# Shaping a nanobody against FliT

A tryptophan, the only one in the sequence, sits in a loop beside the helices that form much of this binding site. The target is the flagellar protein FliT from Microvirga, and the binder is a nanobody (VHH).

Target sequence: MTETTFENAVDEMLGRLDPIMLVIQQGGGEAALYSLQQQLIELMGLIERNPGIEAATGDLYAAAEALVIDRAASLQPMARKLRLLVEAHQRFRNQLSAARPLKPGHKGVWLHGNLRFAA

Starting nanobody: DVQLVESGGGLVQPGGSLRLSCAASGRLFSVYRMGWFRQAPGKEREFVVAIIGGRTIYDAVSLEGRFTISRDNAKNTVYLQINSLRPEDTAVYYCASGPPFIPGLRFGPDDFDYWGQGTLVTVSS

All structures here are modeled, and every effect on binding is an estimate that no experiment has checked. Numbering runs sequentially along each chain, without an antibody scheme. Substitutions are always in the nanobody, and each trial builds on, and is compared with, the best design so far.

## Trial 1

What do F29H in CDR1 and F101Y and G104N in CDR3 do together?

Prediction: The variant scores far below the start, and the model cannot place it reliably. Originally, F29 grazes target E30, F101 nestles among target Q37, L40, I41, M44 and Y61, and the G104 backbone hydrogen-bonds to target H112. Any of the three substitutions could be responsible.

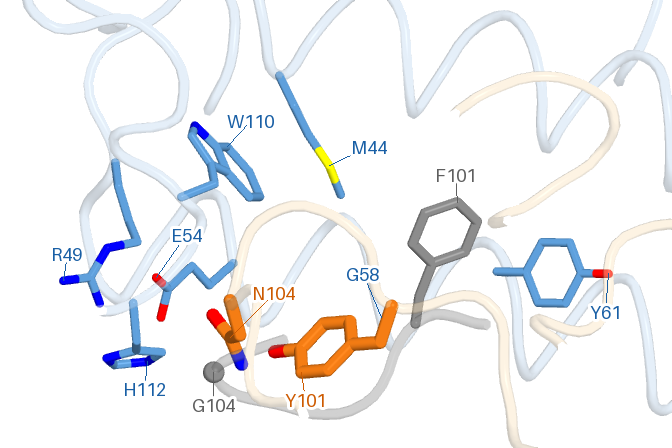
F101Y and G104N, laid onto the earlier pose near target M44, Y61 and H112, with old side chains gray, new ones orange and target residues blue. Here and below, any dashes link polar atoms that lie close in one sampled model; the text counts only contacts that most of the models share.

## Trial 2

What about F101Y alone?

Prediction: It is highly damaging, again leaving no dependable pose. Tyrosine adds just a hydroxyl, so the largely hydrophobic target pocket around F101 probably lacks room or a hydrogen-bond partner for it. This substitution would suffice to explain trial 1.

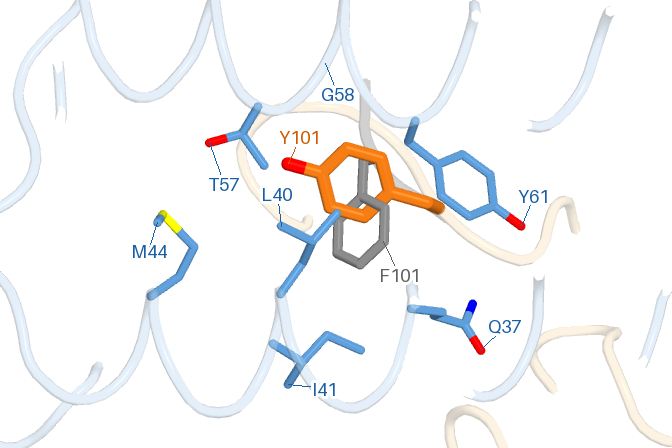
F101Y among target L40, I41, M44 and Y61.

## Trial 3

How does F101H fare with S30P and V31A in CDR1?

Prediction: The variant is far less likely to bind, by the model, and its placement is uncertain. Proline cannot reproduce the hydroxyl of S30, a residue that hydrogen-bonds to target E30. Alanine offers target L33 and Y34 less surface than V31, and histidine makes position 101 more polar. Each is a plausible cost.

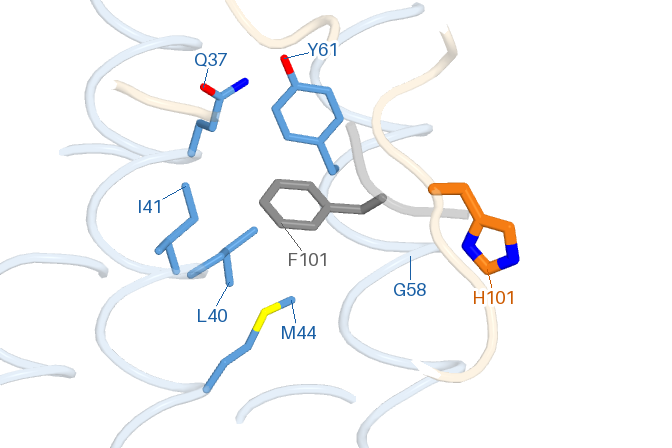
F101H, laid onto the earlier pose beside target L40, M44 and Y61.

## Trial 4

What follows from F101L and R106I, both in CDR3?

Prediction: Predicted affinity decreases sharply, with no trustworthy pose. Leucine is hydrophobic but lacks the broad ring of F101, so shape may matter in that pocket. R106, which rests against target H112, changes too, leaving the blame unsettled.

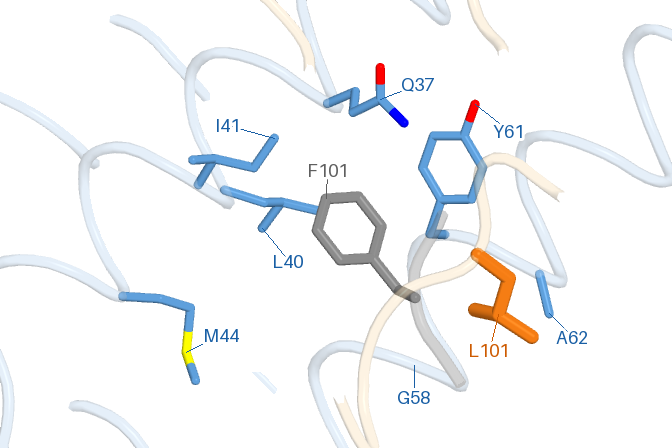
F101L near target I41, M44 and Y61.

## Trial 5

How do V31I and Y32R in CDR1 combine with I57F in CDR2?

Prediction: They underperform badly in silico, and no convincing complex emerges. V31 lies against target L33 and Y34, and I57 against target L115 and F117, so larger side chains may crowd either spot. Y32 only brushes target E65, and whether arginine could pair with that acid remains unknown.

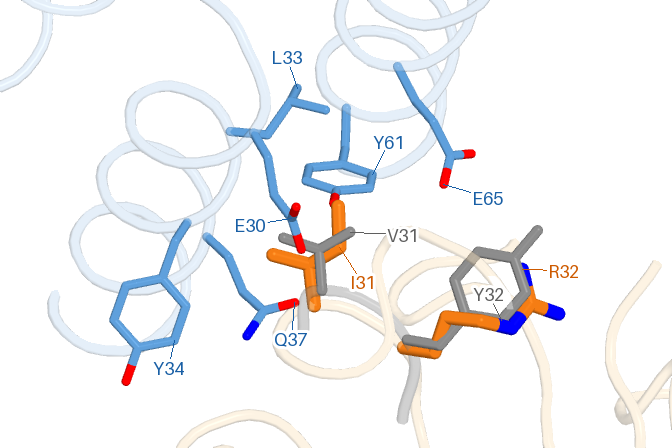
V31I and Y32R near target L33, Y34 and E65.

## Trial 6

What happens with V31T and I57T?

Prediction: The pair is severely damaging, and the model finds no reliable arrangement. Threonine keeps the branching of both residues but brings a hydroxyl to hydrophobic contacts. With trial 5, this suggests that at least one position is particular about size or polarity.

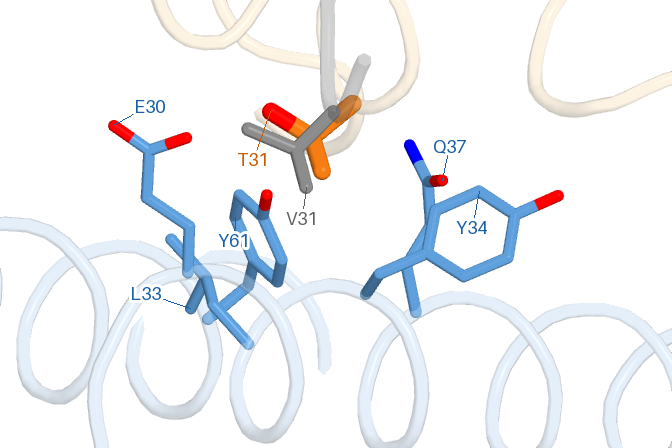
V31T beside target L33, Y34 and Q37.

## Trial 7

What comes of P99R and P103M in CDR3?

Prediction: The variant scores above the start and becomes the best design so far. Neither proline holds a steady contact with the target. R99 now forms a salt bridge with target E65, while M103 has no consistent partner.

Elsewhere, I57 gains contact with target L111, D59 leaves target L115, and backbone hydrogen bonds from V31 to target Y61 and G104 to target H112 disappear. Charge pairing is the likeliest benefit, though replacing two prolines may also reshape the loop.

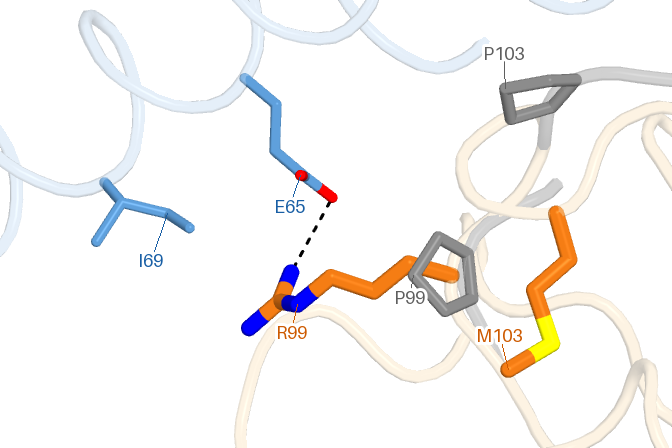
P99R and P103M, with target E65 and I69.

## Trial 8

What is the effect of R99P, F101W and R106G in CDR3?

Prediction: Binding becomes much less likely, by the model, and the pose is unresolved. Proline cannot keep the salt bridge to target E65, and tryptophan may overfill the F101 pocket. R106 has no steady contact by now, but glycine could loosen the loop. Since the start binds in the model with P99, the lost bridge seems an incomplete explanation.

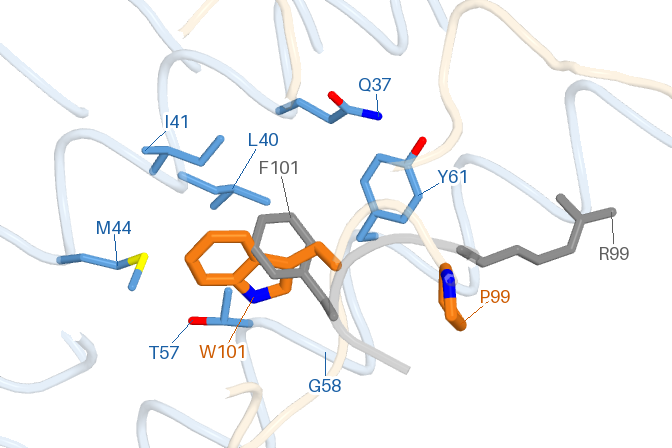
F101W and R99P, with target L40, M44 and Y61.

## Trial 9

What does L105F in CDR3 do by itself?

Prediction: Predicted affinity increases, and the substitution carries forward. Leucine touches target M44 and L111; phenylalanine keeps both and also reaches target W110 and F117. The larger ring appears to suit this aromatic neighborhood. The adjacent G104 backbone also gains hydrogen bonds to target E54 and H112.

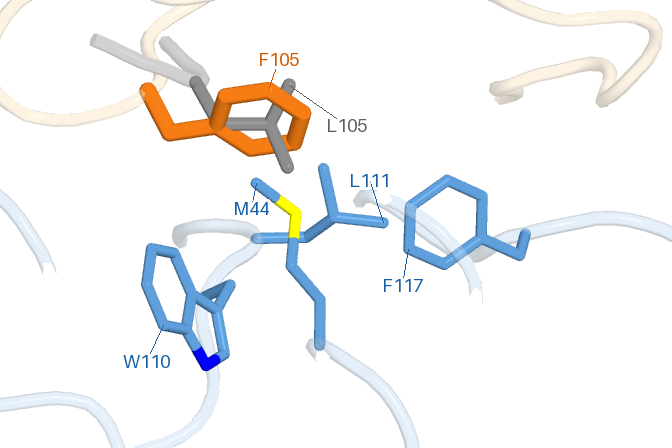
L105F among target M44, W110, L111 and F117.

## Trial 10

How does L28W in CDR1 fare with G104P and F105L in CDR3?

Prediction: The combination outperforms the best design so far in silico and replaces it. W28 keeps leucine's contacts with target E30 and I69 and extends to V68 and A72, plausibly covering more hydrophobic helix surface. M103 now meets target T57 and G58, and V31 settles against target Q37 as I52 leaves it.

There are losses: P104 gives up glycine's hydrogen bonds and only skims target E54, while L105 no longer reaches target W110 or F117. The net gain cannot be assigned to one substitution, and it does not show that leucine beats phenylalanine.

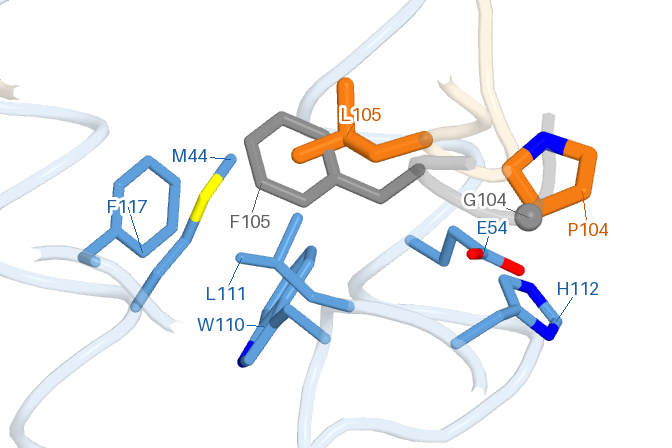
F105L and G104P near target M44, E54, W110 and H112.

## Trial 11

How does the design respond to F107L in CDR3?

Prediction: It scores below the best design so far. Phenylalanine spans target L111 and L115, whereas leucine reaches only L115, suggesting that the ring's reach matters. V31 and M103 also lose contact with target Q37 and G58, respectively. A new backbone hydrogen bond between L105 and target H112 evidently does not compensate.

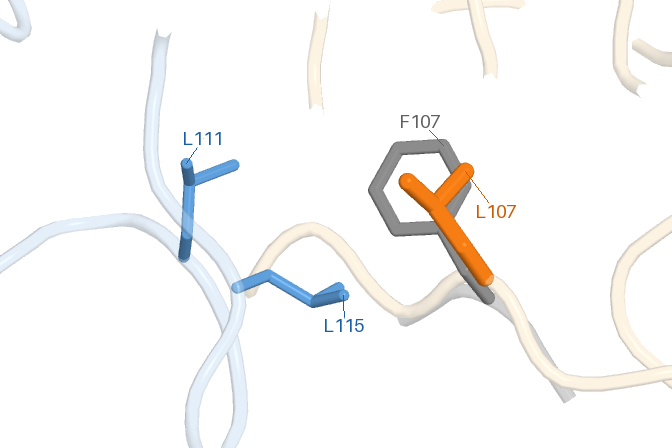
F107L beside target L111 and L115.

## Trial 12

What do R99G and L105S do to CDR3?

Prediction: Together they are strongly damaging. Glycine loses the salt bridge to target E65, and small, polar serine abandons target M44 and L111 for W110. CDR2 also loses hydrogen bonds to target Y34, Q37 and A118, hinting that the disturbance spreads beyond one loop.

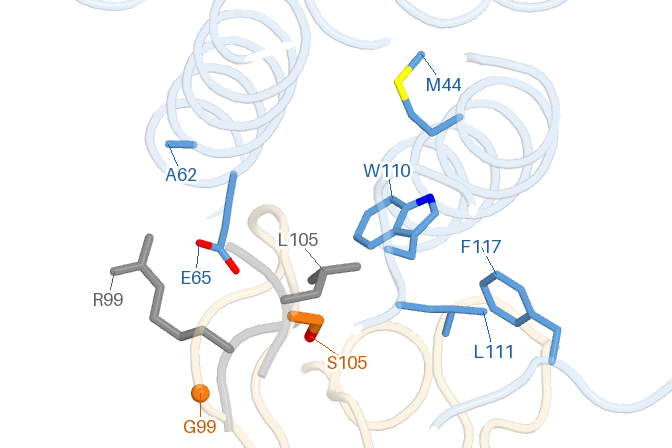
L105S and R99G, with target M44, E65, W110 and L111.

## Trial 13

What happens with R27T in CDR1 and R55Q in CDR2?

Prediction: Predicted affinity decreases steeply. R27 only grazes target A72, and threonine makes no steady contact. R55 lies along target I41 and F117 and hydrogen-bonds to the backbone of target A118; the shorter glutamine retains only I41. G53 also loses its hydrogen bond to target Q37. R55Q looks the costlier substitution, though it is not tested alone.

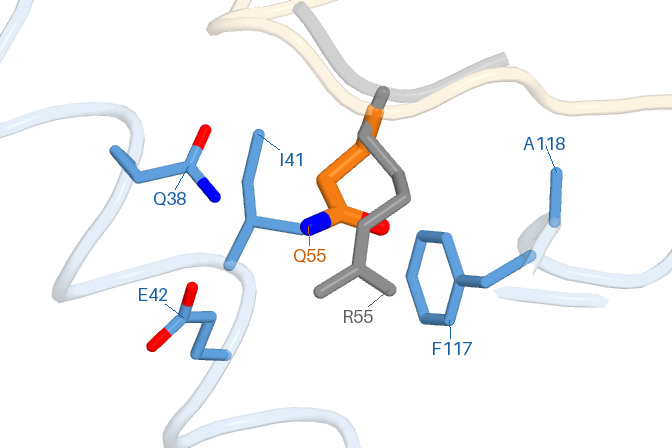
R55Q near target I41, F117 and A118.

## Trial 14

How do W28T in CDR1 and P104V in CDR3 perform?

Prediction: The variant scores far below the best design so far. T28 keeps target E30 but loses V68, I69 and A72, and nearby S30 loses its hydrogen bonds to target E30. V104 drops proline's faint contact with target E54. Although I102 gains contacts with target L40 and Y61, the weakened CDR1 grip probably dominates.

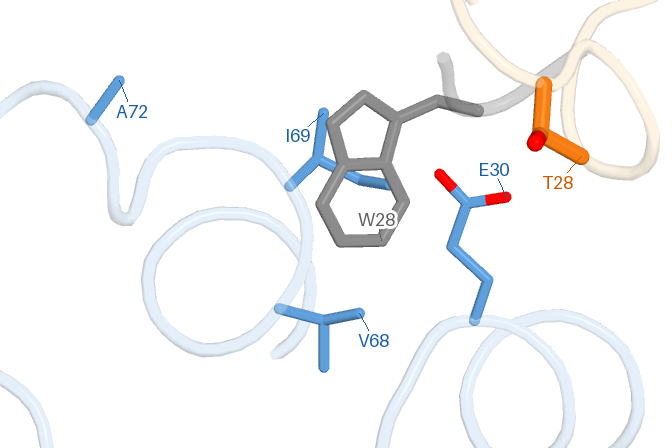
W28T with target E30, V68, I69 and A72.

## Trial 15

What results from P100T and M103S in CDR3?

Prediction: The pair underperforms by a wide margin in silico. T100 keeps proline's contact with target Y61 and hydrogen-bonds to target Q37, which F101 no longer touches. S103 hydrogen-bonds to the backbone of target E54 but loses methionine's contacts with target T57, G58 and W110. The new bonds apparently cannot repay the lost packing and, perhaps, proline's rigidity.

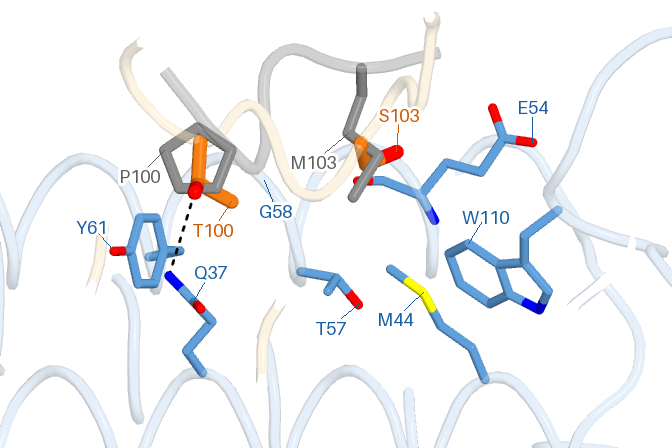
M103S and P100T near target Q37, E54, Y61 and W110.

## What this target wants

The best design overall comes from trial 10 and carries L28W, P99R, P103M and G104P, with position 105 back at leucine. It scores far above the start, and its predicted interface is confident.

Final nanobody: DVQLVESGGGLVQPGGSLRLSCAASGRWFSVYRMGWFRQAPGKEREFVVAIIGGRTIYDAVSLEGRFTISRDNAKNTVYLQINSLRPEDTAVYYCASGRPFIMPLRFGPDDFDYWGQGTLVTVSS

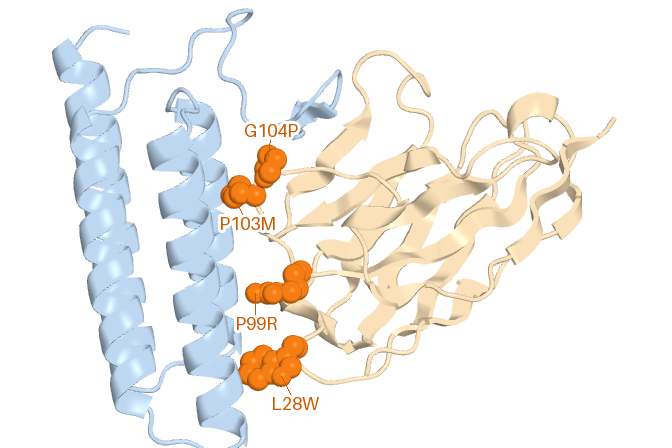
The final complex, with the target pale blue, the nanobody pale orange and side chains that differ from the start as orange spheres.

In CDR3, the predictions favor phenylalanine at 101 for the pocket lined by target L40, I41, M44 and Y61, and at 107 to span target L111 and L115. Position 105 suits a sizable hydrophobic side chain, leucine or phenylalanine, against target M44 and L111. Support for R99 opposite target E65, P100 against target Y61 and M103 near target W110 comes only from combined substitutions.

With the same caution, they favor a broad ring at 28 over target V68, I69 and A72, S30 bonding to target E30, and V31 against target L33 and Y34. CDR2 is best left with the long R55, the hydrophobic I57, and the backbone pairing of T56 and Y58 with target A118 and R116.

The models argue against replacing F101, even with tyrosine, shrinking F107, or trading hydrophobic contacts for small polar side chains, even when those add hydrogen bonds.